# Nanobody substitutions against a DUF4926 protein

The target was a DUF4926 domain-containing protein from Flavobacteriaceae.

Target sequence: MFKLYDVVKSKKEISEDIPIDTTGTVVMVYDEFTPIAYEVEFVNNEMETINVVTVEEEDIRSDSSDL

Starting nanobody, numbered sequentially: QVQLAESGGGLVQPGGSLRLSCSASGGISDFHLMGWYRQAPGKQRELVASILILLPDLTNYADSVKGRFTISRDNVEKRVYLEMNNLKPEDTAVYYCNAKRVRLDYWGQGTQVTVSS

Structure prediction before any mutation:
């Protein structure tokens, strides 16, 4: 389960502009749904916003340095 | 400017059905979450149902309406619907359409639903 402002990576192609392993930040949590859903602000390699997209929990993974 | 318009309210007998519709002036594809709330006289506004516009298989319902109400959106991304079946007197309220995009929150003017014999 992710929380607001977690840094994540896409686990699949979300759209043509958002391929697998694209970095994003959680900007909304929808924990009233099953599965839990999120709004994620995805960025390109220049850290420019591509889009804010609704995704399911299984569509993203942690990119935090909590290894 | 976003404007939400509800329709489909009215007077119906217990056990009856109504279908509410909510349209957005620029379509619904700019929103992430849409839903229906209701407010009966003397009560607080409560969530009835919500739907994720980009993941429309994901829906959420108040316990009091599960199995009787269905939220959906149309394929052309212009409207959100609330199909209300087996209506009861306790469903009587003003029903409001709500639409959200990150940090933006929009409300319709409301449509009256009255369930009375």
């Amino acid at each position: 389960m992710f929380k607001l402002y977690d840094v994540v990576k896409s686990k699949k192609e979300i759209s043509e502009d958002i391929p697998i392993d694209t970095t994003g930040t959680v900007v909304m949590v929808y924990d009233e749904f099953t599965p839990i859903a999120y709004e994620v602000e995805f960025v390109n390699n220049e850290m420019e916003t591509i889009n804010v997209v609704t995704v399911e929990e299984e569509d993203i993974r942690s990119d935090s340095s909590d290894l | 400017q976003v404007q939400l318009a509800e329709s489909g309210g009215g007077l119906v007998q217990p056990g009856g059905s109504l279908r509410l519709s909510c349209s957005a002036s620029g379509g619904i594809s700019d929103f992430h979450l849409m839903g229906w709330y209701r407010q009966a006289p003397g009560k607080q506004r409560e969530l009835v149902a919500s739907i994720l516009i980009l993941l429309p298989d994901l829906t959420n319902y108040a316990d009091s309406v599960k199995g009787r109400f269905t939220i959906s959106r149309d394929n052309v991304e212009k409207r959100v619907y609330l199909e209300m079946n087996n209506l009861k007197p306790e469903d009587t309220a003003v029903y409001y359409c709500n639409a959200k995009r990150v940090r933006l929150d929009y409300w319709g003017q409301g449509t009256q639903v009255t369930v009375s014999s």

All structures and binding outcomes here were predicted by computer rather than measured.

## S50G and I51L

The first mutant changed S50 and I51 in the nanobody's CDR2, both of which only grazed target F33. Predicted binding was weaker, so the starting sequence remained the working design. The mutant could not be placed reliably on the target, leaving the cause unclear.

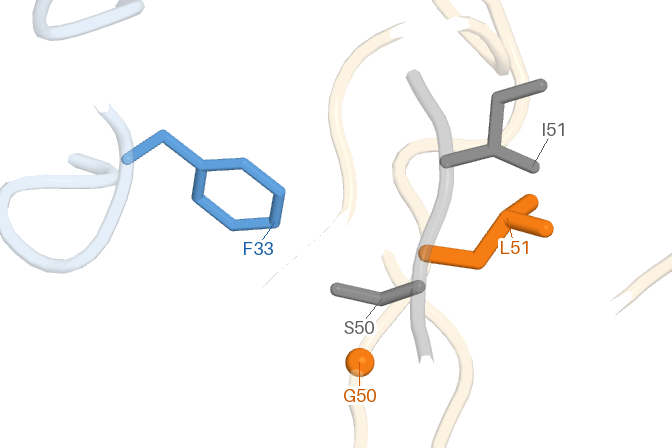
S50G and I51L beside target F33, with old side chains gray, new ones orange and target residues blue. Dashes in these pictures mark polar contacts in a single prediction; a bond that most other predictions lack is treated as absent in the text.

## H32K, L54E, L58Y and T59H

In CDR1, H32 hydrogen-bonded to target E39 and touched V52. In CDR2, L54 rested on target T54, L58 lay against F33, P35 and E56, and T59 skimmed F33.

The modelled interaction became far stronger, and all four substitutions were kept. K32 formed a salt bridge with target E39 and a hydrogen bond to the V52 backbone. E54 hydrogen-bonded to target T54's side chain and backbone, despite the like-charged E39 nearby. Y58 kept leucine's contacts, reached target A37 and hydrogen-bonded to E56, while H59 stayed peripheral. The added polar bonds probably helped, though this mutant alone could not apportion the credit.

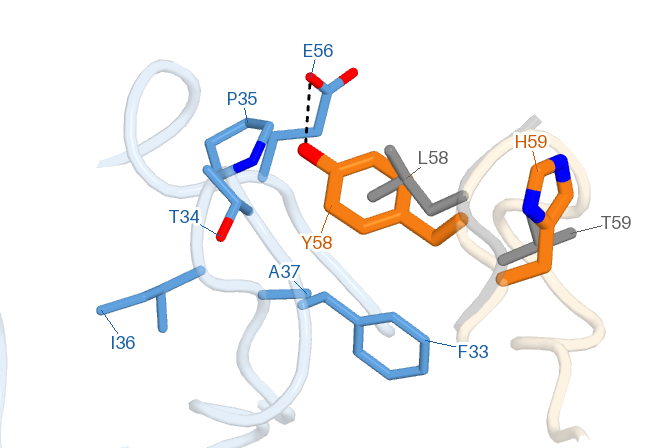
L58Y and T59H with target F33, P35, A37 and E56.

## R101Y

R101, in CDR3, made only glancing contact with target M28. Tyrosine was predicted to be beneficial and joined the working design. Y101 merely brushed target V52, so the contacts did not explain the gain.

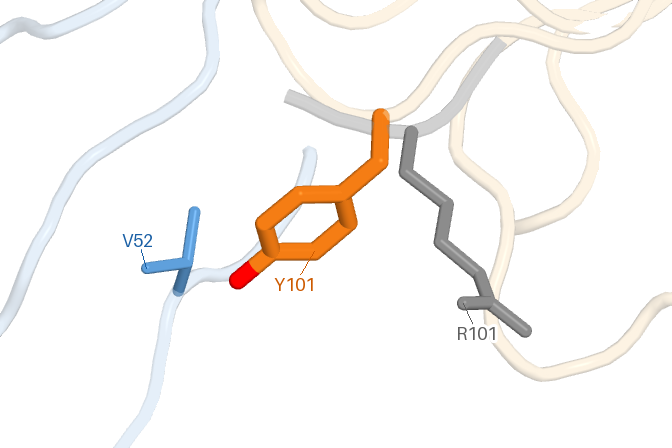
R101Y with target V52.

## R103S

Further along CDR3, R103 hydrogen-bonded to target Y5. With serine, predicted binding was about the same, and the substitution was not adopted. S103 lost that bond and only grazed target M28, suggesting that the bond was worth little.

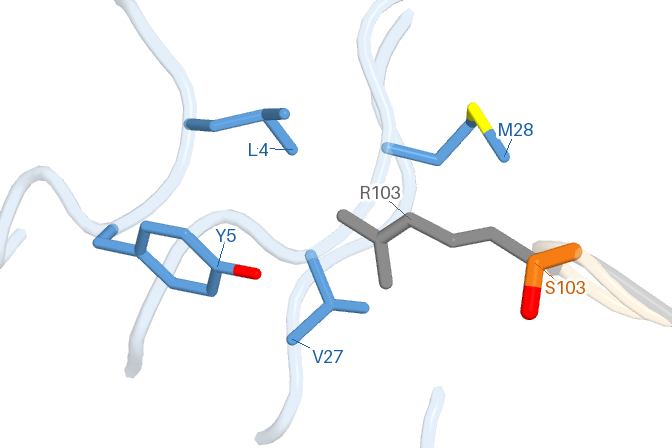
R103S with target L4, Y5, V27 and M28.

## K32H, Y58R, H59T and R103A

Binder K32 contacted target E39 and V52, while Y58 spanned F33, P35, A37 and E56. Binder H59 skimmed target F33, and R103 bonded to Y5.

Predicted binding was far weaker, and the mutant was dropped. H32 hydrogen-bonded to target E39 but not the V52 backbone. R58 gained a salt bridge to target E56 but left A37, and A103 had no steady partner. Binder L52 and L55 also lost contacts, so no single cause stood out.

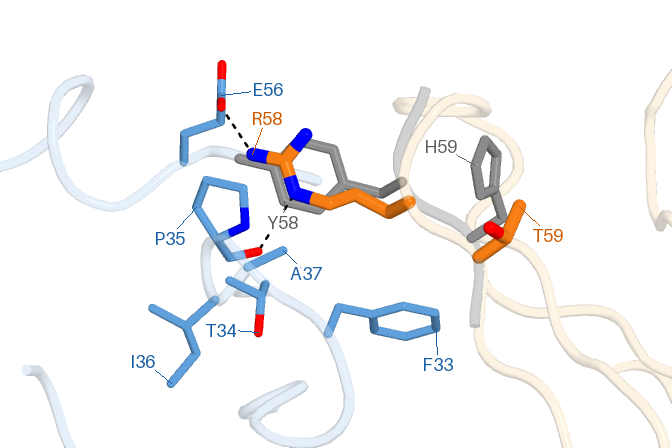
Y58R and H59T with target F33, P35, A37 and E56.

## L55F

L55, in CDR2, nestled against T54 and V55 on a target strand. Phenylalanine made the modelled interaction much weaker, so leucine stayed. F55 touched only target T54, and binder L52 lost its own contact there. The larger, rigid ring probably fitted poorly and disturbed its neighbor.

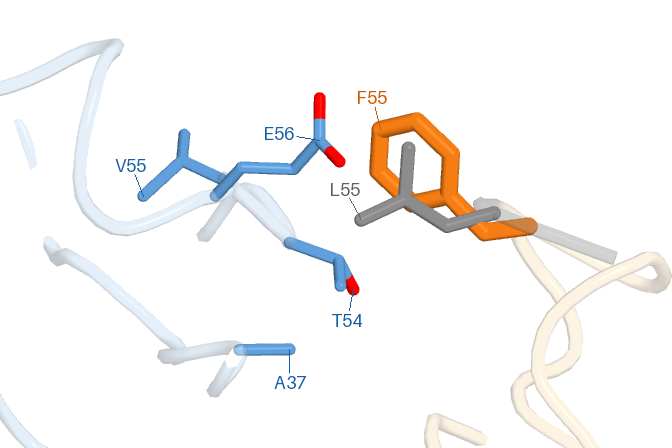
L55F with target A37, T54, V55 and E56.

## L33W and V102T

Binder L33 leaned on the target's aromatic Y30 and F33, and binder V102 on V27 and M28. The pair of substitutions was predicted to be deleterious and was discarded. W33 kept both aromatic contacts, and it and binder S50 gained hydrogen bonds to target E32, while T102 lost M28. Either tryptophan's bulk or threonine's polarity may have outweighed the new bonds.

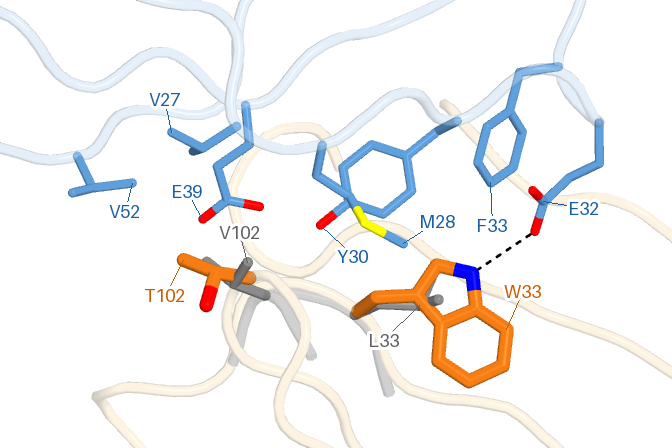
L33W and V102T with target V27, M28, Y30, E32 and F33.

## L52I and Y58N

Binder L52 bridged target Y30, F33 and T54, while Y58 covered the patch around target P35. Predicted binding weakened, and neither substitution was kept. I52 lost target Y30, and N58 made just a hydrogen bond to the P35 backbone. Reduced nonpolar contact at either position was a plausible cause.

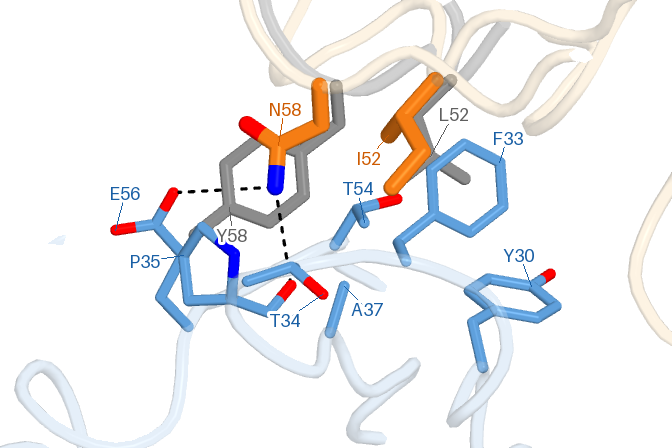
L52I and Y58N with target Y30, F33, P35, T54 and E56.

## L33R

This mutant changed only binder L33, the partner of target Y30 and F33. The modelled interaction got far weaker, and leucine was retained. R33 formed a salt bridge with target E32 but lost F33, and binder L52 slipped off T54. A charge pair apparently could not replace the hydrophobic fit.

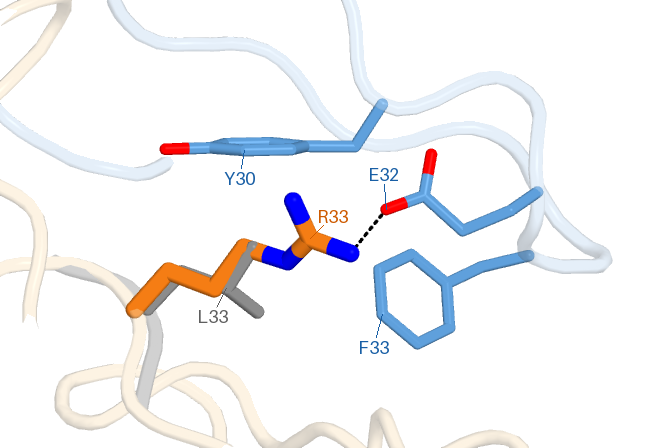
L33R with target Y30, E32 and F33.

## I51K and R103S

Binder I51 had no stable contact with the target, and R103 bonded to target Y5. Predicted binding was stronger, and both substitutions entered the working design.

K51 and S103 hardly touched the target, but binder L55 now reached target E56, and Y58 added a hydrogen bond to the P35 backbone. Since R103S alone had been neutral, I51K probably drove the gain, perhaps by adjusting CDR2 or complementing the target's negative charge.

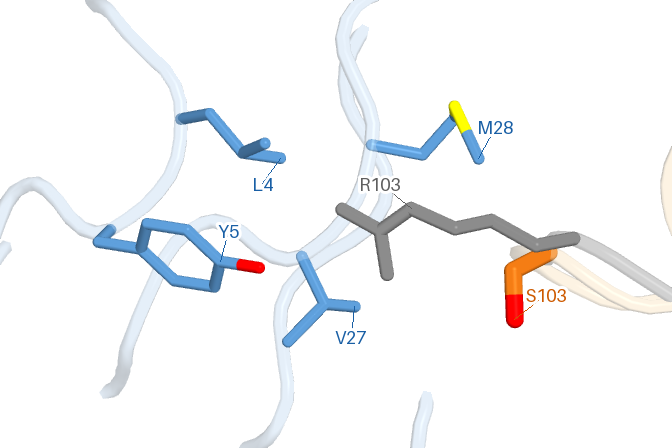
R103S with target L4, Y5, V27 and M28.

## K32H

Binder K32 held target E39 through a salt bridge and the V52 backbone through a hydrogen bond. Restoring histidine was predicted to be strongly deleterious, so lysine stayed. H32 hydrogen-bonded to target E39 but lost the salt bridge and all contact with V52. Shorter and mostly uncharged, histidine seemed unable to do both of lysine's jobs.

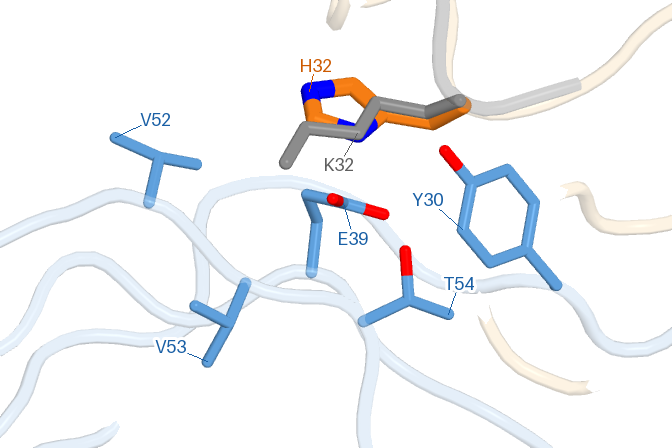
K32H with target Y30, E39 and V52.

## K32H, L52M, Y58K and Y101I

Binder K32 paired with target E39, L52 and Y58 both contacted target F33, and Y101 brushed V52. Predicted binding was far weaker, and the working design stood. No dependable bound structure emerged. K32H had been costly alone and may have sufficed, leaving the other substitutions' effects unknown.

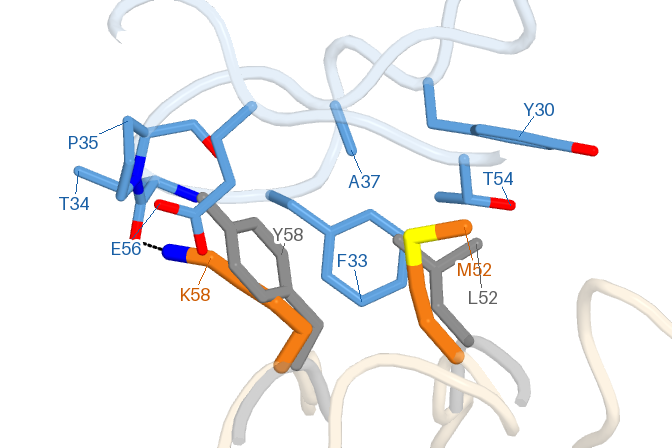
Y58K and L52M with target Y30, F33, P35, T54 and E56.

## K32H, Y58R, Y101K and S103F

Binder K32 and Y58 bonded to target E39 and E56, respectively, whereas Y101 and S103 sat at the fringe. The modelled interaction weakened sharply, and the mutant was set aside.

H32 lacked lysine's salt bridge, R58 formed one with target E56, and K101 and F103 made little or no contact. Binder L55 and V102 lost target V55 and V27. K32H was again a likely contributor.

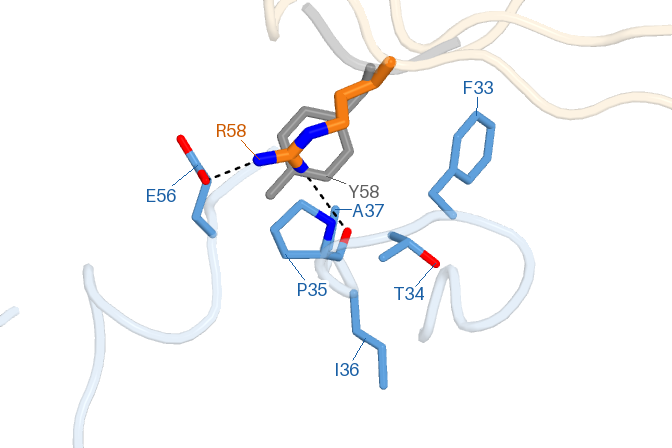
Y58R with target F33, P35, A37 and E56.

## L52M and L55F

Between them, these CDR2 leucines covered target Y30, F33, T54, V55 and E56. Replacing both left predicted binding far weaker, so they stayed. The mutant's placement was too uncertain to read contacts from, but the result echoed that of L55F alone.

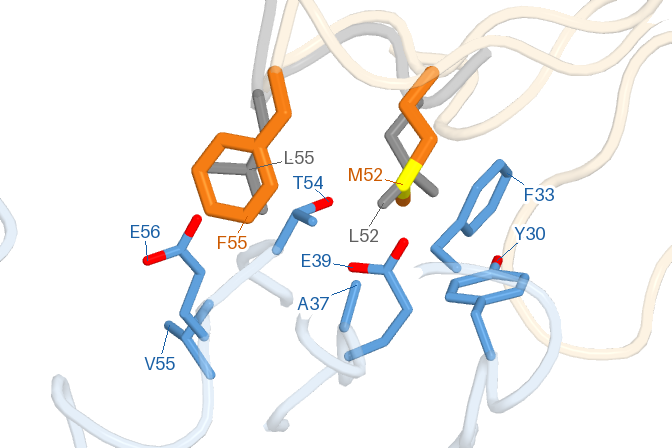
L52M and L55F with target Y30, F33, T54, V55 and E56.

## K32H and P56G

Binder K32 engaged target E39 and V52, while P56 in CDR2 had no lasting partner. The combination was predicted to be highly deleterious and was rejected. H32 still touched both target residues, but without the salt bridge or backbone bond. G56 made no steady contact, and binder Y58 lost its hydrogen bond to target E56. Losing lysine could explain the drop without any effect from glycine.

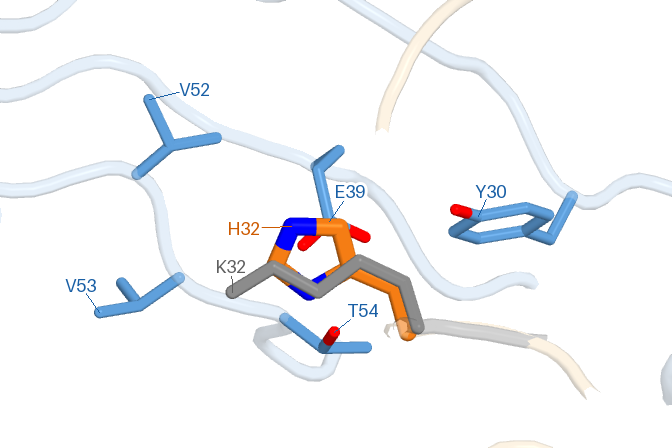
K32H with target Y30, E39 and V52.

## Y58R and H59T

Binder Y58 lay across target F33, P35, A37 and E56, and H59 skimmed F33. The pair was predicted to be neutral and was not carried forward.

R58 lost target A37 but kept the other partners and formed a salt bridge with E56, perhaps an even trade. T59 remained peripheral. This suggested that the earlier mutants containing Y58R had suffered mainly from other substitutions, notably K32H.

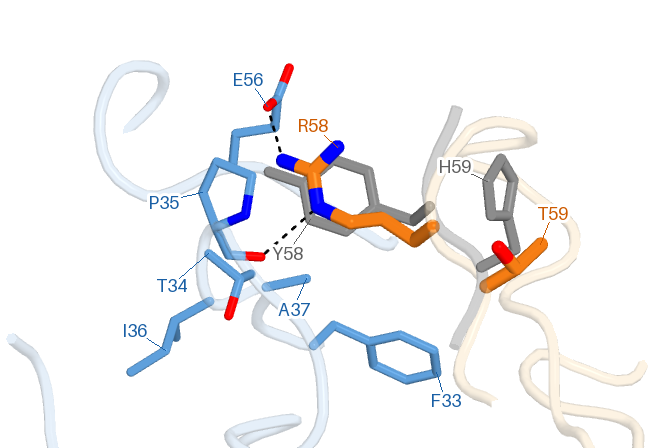
Y58R and H59T with target F33, P35, A37 and E56.

## The final design

The best design carried H32K, I51K, L54E, L58Y, T59H, R101Y and R103S. Its predicted binding was far stronger than the starting nanobody's, and its interface was modelled with confidence.

Final sequence: QVQLAESGGGLVQPGGSLRLSCSASGGISDFKLMGWYRQAPGKQRELVASKLIELPDYHNYADSVKGRFTISRDNVEKRVYLEMNNLKPEDTAVYYCNAKYVSLDYWGQGTQVTVSS

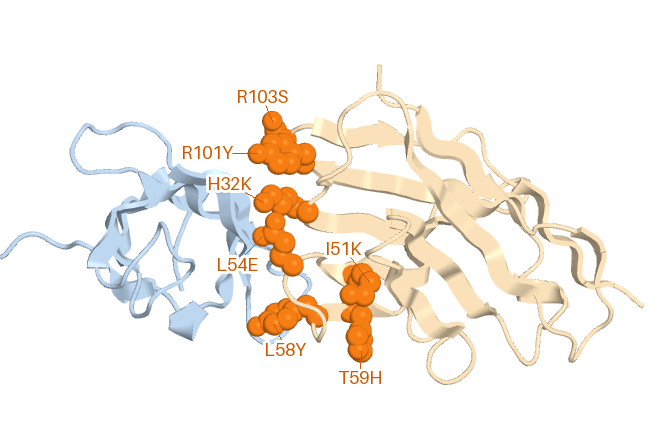
The final complex, with the target pale blue, the binder pale orange and side chains that differ from the start as orange spheres.

## What this target wants

The predictions favored lysine at binder position 32, reaching both target E39 and the V52 backbone. They also favored leucines at 33, 52 and 55 against target Y30, F33, T54 and V55, although 52 was never changed alone.

Binder position 58 appeared to need a large side chain that could cover target F33 and P35 while bonding to E56, as tyrosine and arginine did. Binder E54 and V102 supplied hydrogen bonds and nonpolar contact, respectively, but their separate value was untested. Binder Y101 and probably K51 helped with little direct contact.

The clearest things to avoid were histidine at 32, arginine at 33 and phenylalanine at 55. On this acidic target, the predictions favored a new salt bridge only where the surrounding hydrophobic fit survived.